Engineer: The target is 2-iminobutanoate/2-iminopropanoate deaminase, from Pseudomonadota.

Target sequence: MEFLNSGKVLPAGLPFSEAVRVGNFLYLSGQMGIVPGSTRLVPGGIREEAKQALMNIRTTLEAHGVTMRDVAKCTIMLADIGEWPVFNEVYKEFFEAPYPARSAFGANGLALGGRVEVECLVVVGAG

Starting binder sequence: RRFKEVRFAEYDGGRAYWAEFKTDSGYTVFAAIYRDEDDPNLFEVYILIYKNDRLVELVKFDYKADGDIEDVLDEVFDVIDDLLDELER

Analyst: All structures and effects discussed here come from a prediction model, and real binding may differ.

Engineer: What does Arg54→Leu do on the binder's fifth strand?

Analyst: Predicted binding is sharply reduced, and the model cannot place the binder with confidence. Arg54 only grazes the target's Glu62, so its contacts don't explain a loss this large. The starting design remains the baseline.

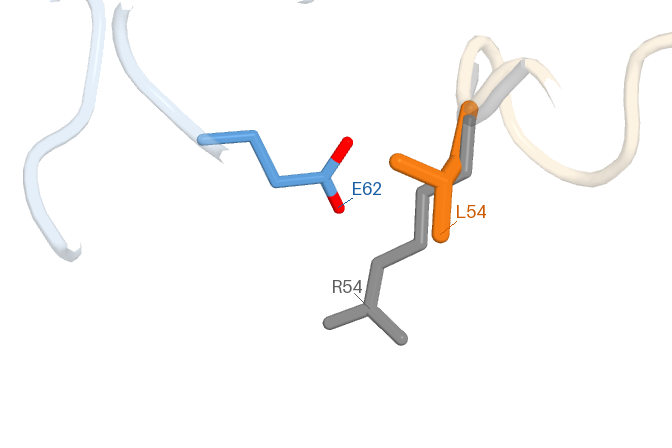
Arg54→Leu near target Glu62, overlaid on the baseline pose, with the old side chain gray, the new one orange and target residues blue. Throughout, dashed lines are the polar contacts of just the one model drawn; some don't hold up in repeat predictions, and the text doesn't count them.

Engineer: And Phe30→Tyr, on the third strand?

Analyst: Predicted binding is essentially unchanged, so Phe30 stays. Phenylalanine lies against the target's Lys51 and Met55. Tyrosine keeps the Met55 contact and hydrogen-bonds to Lys51, but the binder's Tyr50 loses touch with Met55. The gain and loss may cancel.

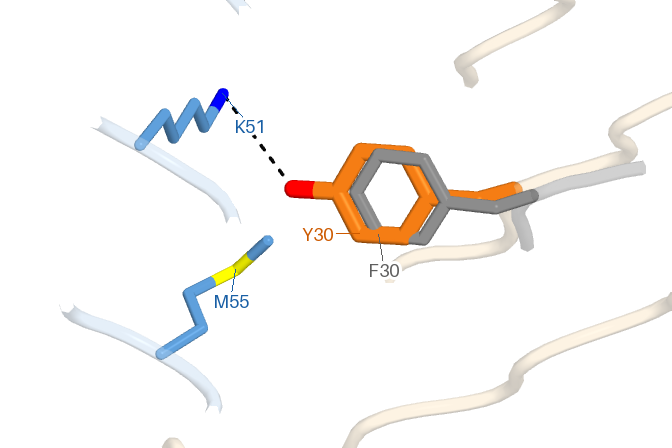
Phe30→Tyr beside target Lys51 and Met55.

Engineer: What about Leu58→Val, on the fifth strand?

Analyst: It scores above the baseline and takes its place. Leucine rests on the target's Pro36, which the shorter valine hardly reaches. Valine's branched shape suits a β-strand, which may help, but the contacts themselves don't account for the gain.

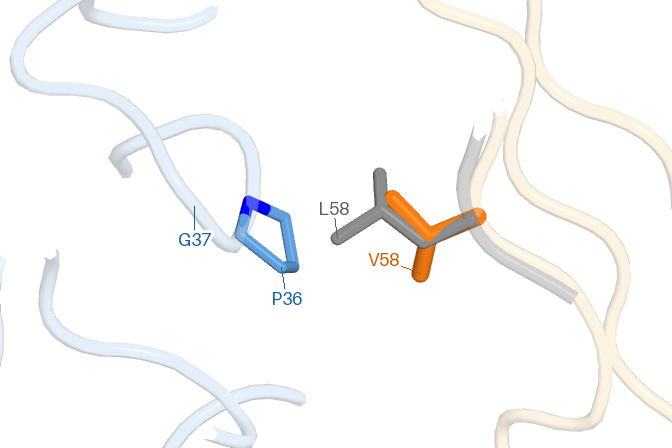
Leu58→Val near target Pro36 and Gly37.

Engineer: How does Asp53→Gly fare in the loop before that strand?

Analyst: It scores level with the baseline and is not kept. Aspartate sits against the target's Arg58 and forms a salt bridge with it. Glycine gives up both but retains the backbone hydrogen bond to Arg58, suggesting that the side chain is dispensable.

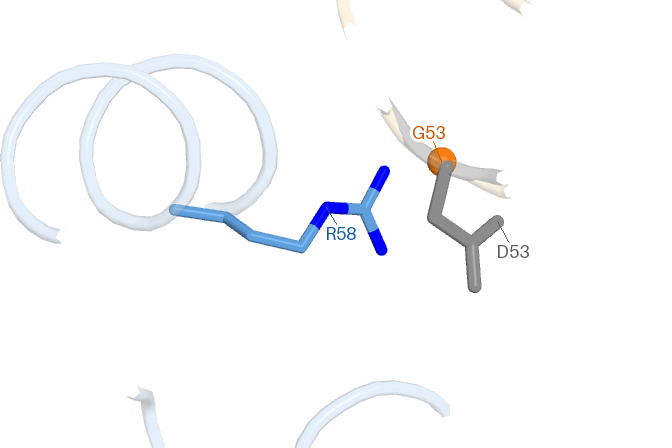
Asp53→Gly beside target Arg58.

Engineer: What happens with Tyr34→Leu, on the third strand?

Analyst: Predicted binding is reduced, so Tyr34 stays. Tyrosine contacts Val35 and Arg40 in a target loop and hydrogen-bonds to the backbone of Leu41 there. Leucine touches that loop's Arg40 and Pro43, but has no hydroxyl to make the bond. Nonpolar contact alone seems a poor substitute.

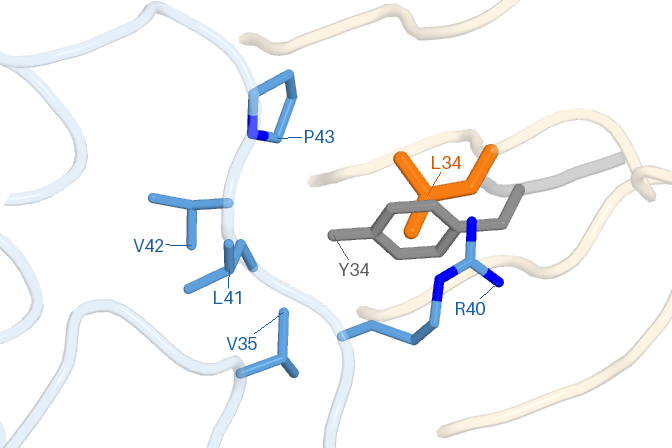
Tyr34→Leu against target Val35 and the stretch from Arg40 to Pro43.

Engineer: And Leu48→Met, on the fourth strand?

Analyst: This improves predicted binding, and Met48 joins Val58 in the baseline. Methionine preserves leucine's contacts with the target's Val35 and Pro36 and also reaches its Gln52. The longer, flexible chain probably fills the space between the target's loop and helix more fully.

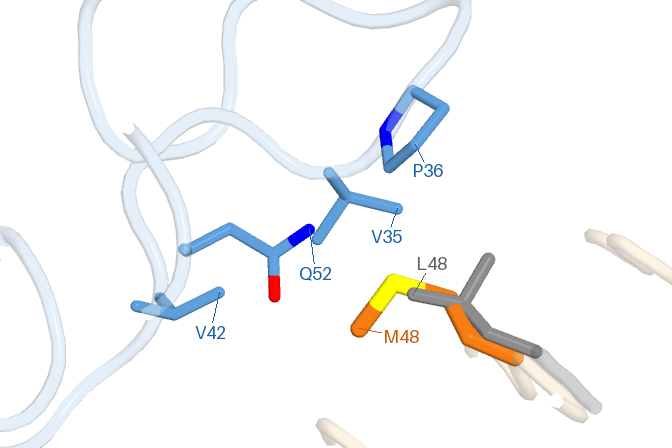
Leu48→Met among target Val35, Pro36, Val42 and Gln52.

Engineer: What if Ala16→Val, Tyr46→Phe and Arg54→His come together?

Analyst: The variant scores below the baseline and is dropped. Val16 still meets the target's Pro43, and Phe46 its Val35, Ser38 and Arg40. Arg54 forms a salt bridge with target Glu62 in this baseline, and histidine replaces it with a hydrogen bond. The binder's Glu20 also loses its salt bridge to target Lys51. Weaker charge pairing could contribute, but no single mutation can be blamed.

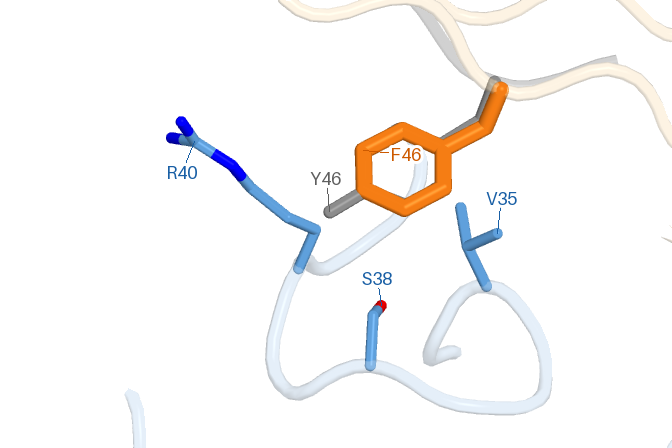
Tyr46→Phe beside target Val35, Ser38 and Arg40.

Engineer: How about Tyr11→Arg, Asp53→Leu and Leu55→Thr?

Analyst: Predicted binding is greatly reduced, so the baseline holds. Tyr11, on the first strand, covers the target's Pro43 and Gly44, whereas arginine only brushes Pro43. Thr55 gives up leucine's contact with target Pro36. The binder shifts, with Leu53 settling against the target's Lys51, Met55, Glu93 and Phe94. That new patch apparently cannot make up for the loosened hold on the two prolines.

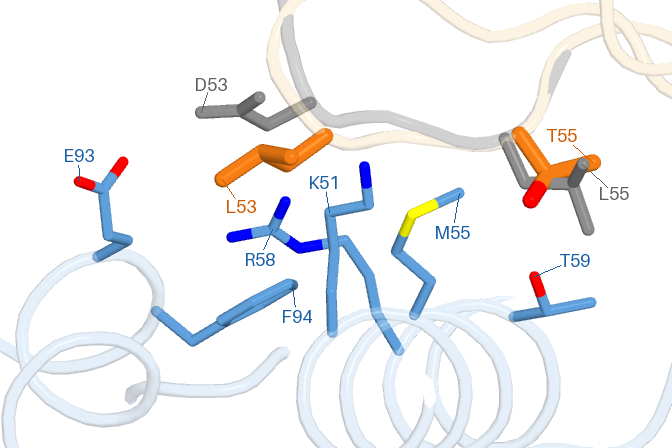
Asp53→Leu and Leu55→Thr near target Lys51, Met55, Arg58, Thr59, Glu93 and Phe94, with the old binder overlaid on the new pose.

Engineer: What comes of Trp18→Tyr and Phe21→Ile on the second strand, plus Asp53→Gly?

Analyst: Predicted binding is improved, and all three enter the baseline. Tyr18 keeps tryptophan's contacts with the target's Val42 and Pro43 and adds its Glu48. Position 21 makes no consistent target contact with either side chain. Elsewhere, binder Arg7 pairs with target Glu48, binder Leu55 reaches target Thr59, and binder Val58 settles onto target Pro36. Since Gly53 is neutral alone, Tyr18 is a plausible contributor, though its effect is not isolated.

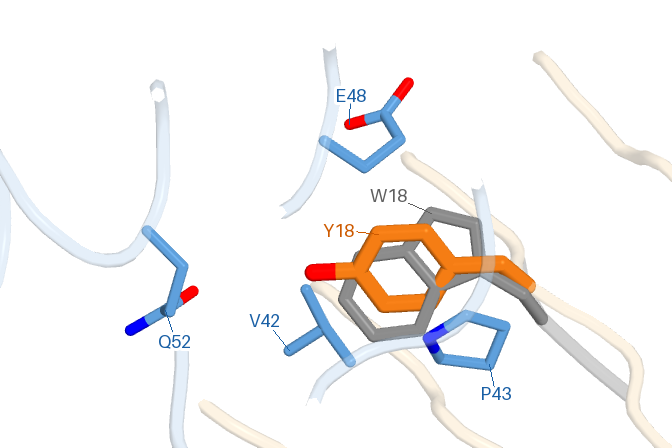
Trp18→Tyr among target Val42, Pro43, Glu48 and Gln52.

Engineer: What does Tyr34→Glu do?

Analyst: It scores below the baseline and is set aside. Glutamate forms a salt bridge with the target's Arg40, but loses the contact with its Pro43 and the bond to its Leu41 backbone. Leucine lacks that bond too, which suggests that tyrosine's combination of ring and hydroxyl matters here.

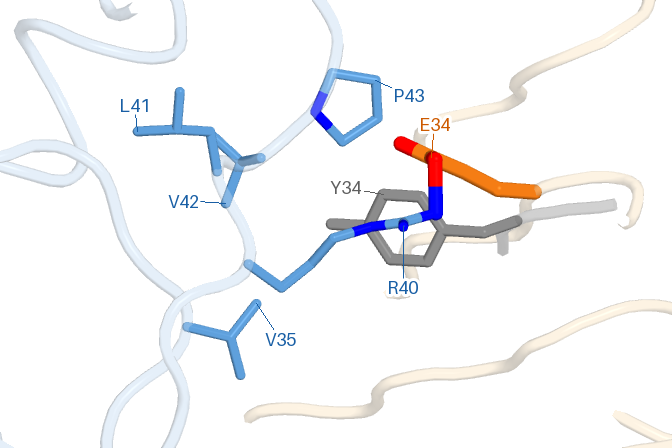
Tyr34→Glu against target Val35 and the stretch from Arg40 to Pro43.

Engineer: And Tyr11→Leu with Tyr34→Gln and Tyr46→Phe?

Analyst: Predicted binding is heavily reduced, and all three tyrosines stay. Leu11 still covers the target's Pro43 and Gly44. Gln34 hydrogen-bonds to target Arg40 but loses Pro43 and the Leu41 backbone, while Phe46 loses target Ser38. The binder's Met48 and Val58 also give up contacts. Position 34 is a likely part of the cost, given its single mutations.

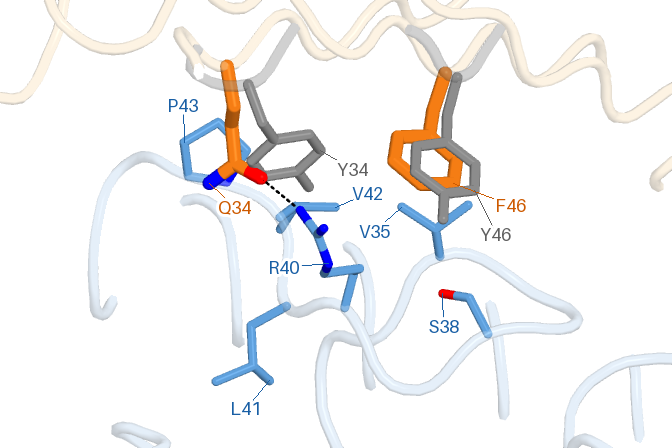
Tyr34→Gln and Tyr46→Phe near target Val35, Ser38 and the stretch from Arg40 to Pro43.

Engineer: What about Glu44→Asp, Tyr46→Phe and Arg54→Val?

Analyst: This variant scores far below the baseline and is discarded. Asp44, on the fourth strand, keeps glutamate's salt bridge to the target's Arg40. Phe46 again loses target Ser38, and Val54 cannot pair with target Glu62. Every variant so far with Phe46, or without a positive charge at 54, does worse, but this one cannot separate the two.

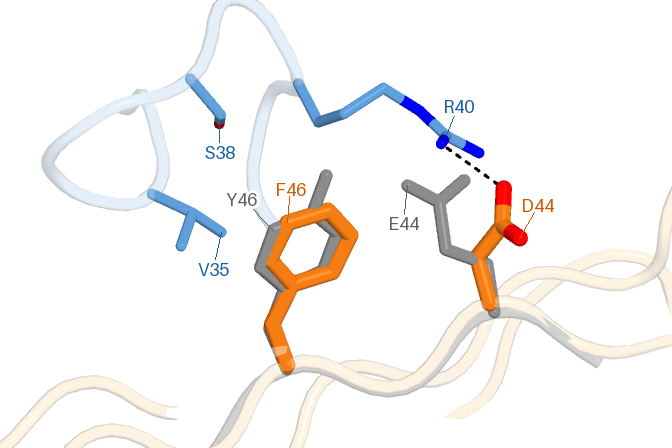
Tyr46→Phe and Glu44→Asp near target Val35, Ser38 and Arg40.

Engineer: How does Glu20→Gln do on the second strand?

Analyst: Predicted binding is about the same, and Glu20 stays. Glutamate pairs with the target's Lys51 but also lies near its negatively charged Glu48. Neutral glutamine removes both the attraction and the repulsion, which may offset each other. Binder Arg7 also loses its salt bridge to target Glu48, at no evident cost.

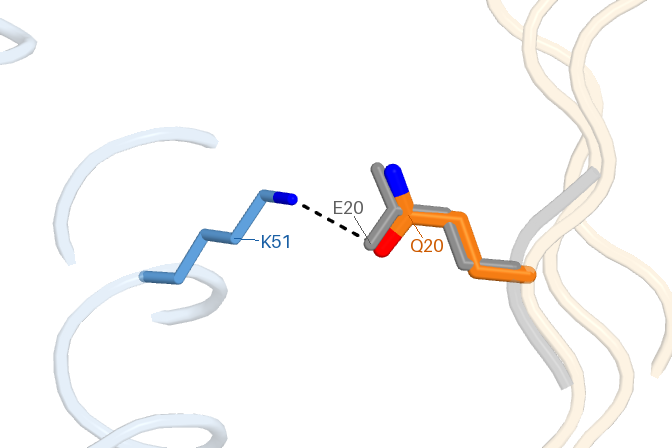
Glu20→Gln beside target Lys51.

Engineer: And Tyr17→Leu, Gly53→Asp and Arg54→Lys together?

Analyst: They leave predicted binding unchanged and are not carried forward. Position 17, on the second strand, only skims the target's Pro43 either way. Asp53 restores the salt bridge to target Arg58, again without apparent benefit. Lys54 maintains the one to target Glu62, consistent with either positive side chain serving there.

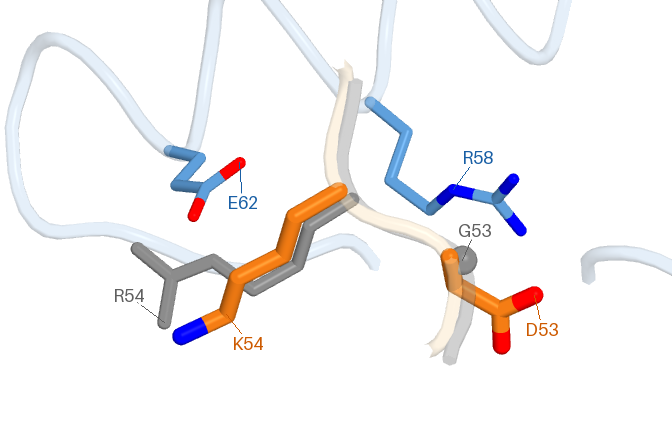
Gly53→Asp and Arg54→Lys beside target Arg58 and Glu62.

Engineer: What is the effect of Tyr18→Val?

Analyst: It reduces predicted binding, so Tyr18 remains. Valine still touches the target's Pro43 and Glu48 but no longer its Val42. Binder Tyr11 gains a hydrogen bond to target Glu48, while binder Tyr46 and Met48 lose target Ser38 and Gln52, respectively. A large ring seems to fill this spot better.

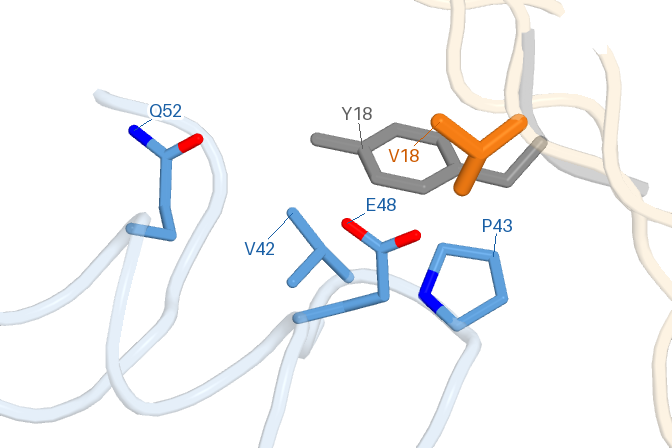
Tyr18→Val among target Val42, Pro43, Glu48 and Gln52.

Engineer: What about Tyr18→Arg, Leu55→Met and Val58→Ile?

Analyst: The combination scores far below the baseline, which stands. Arg18 forms a salt bridge with the target's Glu48, but leaves its Val42 and Pro43 and comes near its positive Lys51. Binder Met55 and Ile58 both contact target Pro36, though Met55 loses target Thr59. Losing the ring at 18 probably contributes, as with valine, but the other mutations may share the cost.

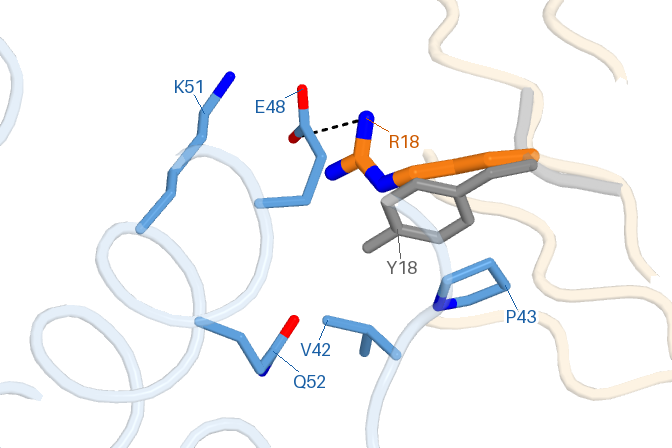
Tyr18→Arg among target Val42, Pro43, Glu48, Lys51 and Gln52.

Engineer: And Tyr17→Trp?

Analyst: Predicted binding is unchanged, so Tyr17 stays. Both rings make only glancing contact with the target's Pro43, so the extra bulk presumably has little to engage.

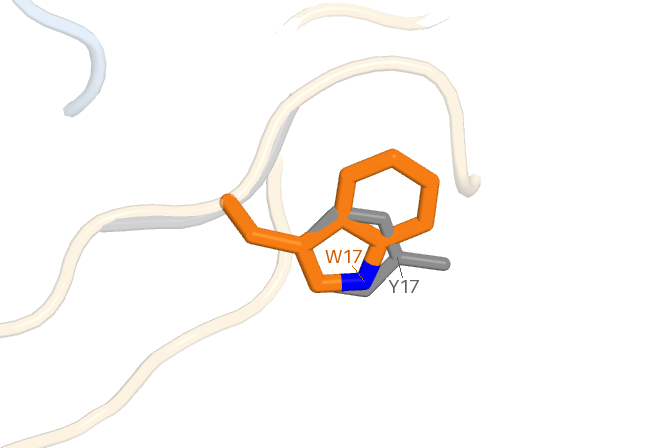
Tyr17→Trp, with no target residue near enough to be drawn.

Engineer: What does Arg7→His do on the first strand?

Analyst: It scores on a par with the baseline and is not adopted. Arginine pairs with the target's Glu48 but sits near its like-charged Lys51, and histidine makes no lasting contact. As at position 20, a charge facing these opposite charges seems to yield little overall.

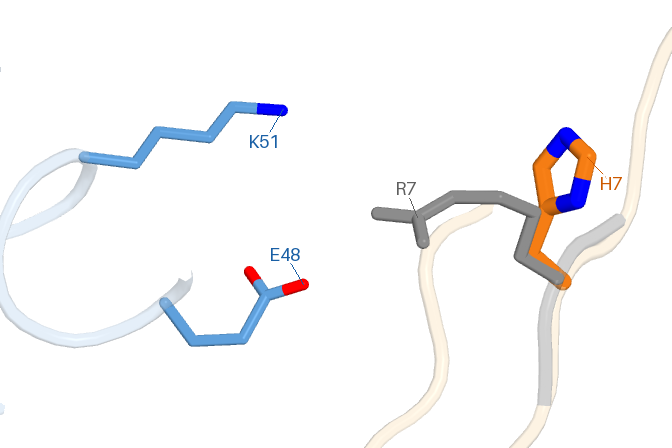
Arg7→His near target Glu48 and Lys51.

Engineer: How do Arg7→Tyr, Ala16→Phe and Glu20→Gln fare?

Analyst: Predicted binding is drastically reduced, with no reliable placement of the binder, so the baseline is retained. Ala16, on the second strand, sits right against the target's Pro43, where phenylalanine may be too large. Gln20 is tolerated alone, as is histidine at 7, which points toward Phe16. However, Tyr7 or the combination could also be responsible.

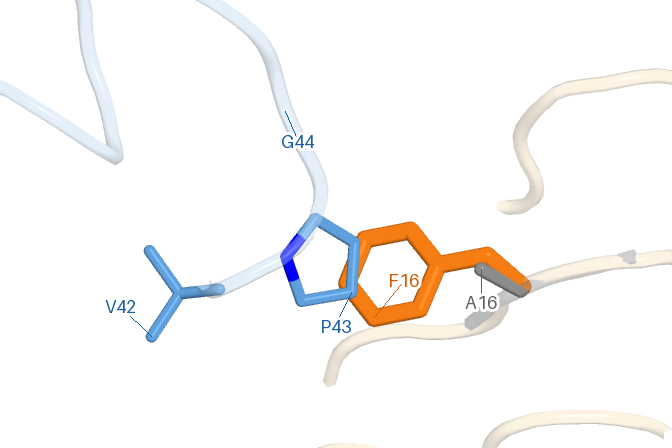
Ala16→Phe near target Val42, Pro43 and Gly44, overlaid on the baseline pose.

Engineer: Which design comes out best overall?

Analyst: The one carrying Trp18→Tyr, Phe21→Ile, Leu48→Met, Asp53→Gly and Leu58→Val. Its predicted binding is greatly improved over the start, and its interface is modelled with confidence.

Final binder sequence: RRFKEVRFAEYDGGRAYYAEIKTDSGYTVFAAIYRDEDDPNLFEVYIMIYKNGRLVEVVKFDYKADGDIEDVLDEVFDVIDDLLDELER

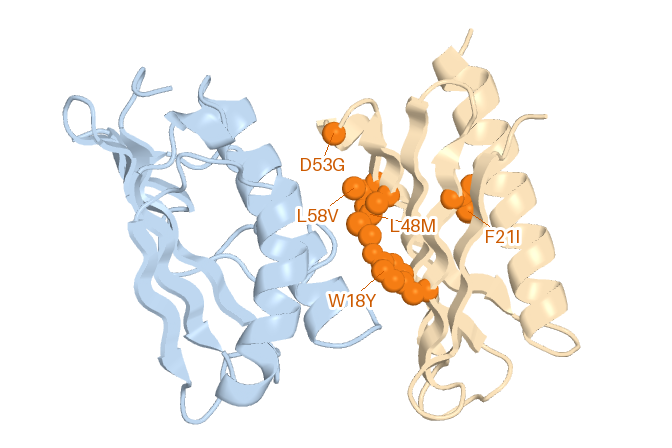
The final complex, with the target pale blue, the binder pale orange and side chains that differ from the start as orange spheres.

Engineer: So what does this target want from a binder?

Analyst: The predictions favor a β-sheet face fitted closely to the target's loop from Val35 to Gly44. Around target Pro43, that means a ring at binder position 18, Tyr34 with its bond to the target's Leu41 backbone, and probably Tyr11 and a small residue at 16. Near target Val35 and Pro36, they favor flexible methionine at binder position 48 and compact valine at 58. Binder Tyr46 and Leu55 look worth keeping, although neither is changed alone.

Along the target's helix, binder Phe30 and Tyr50 cover Met55, and a positive residue at binder position 54 appears preferred opposite Glu62. Binder positions 7, 17, 20 and 53 each accept a substitution with little effect. The predictions argue against a nonpolar residue at 54, against shrinking the rings at 18 and 34, and against trading their close fit for a salt bridge.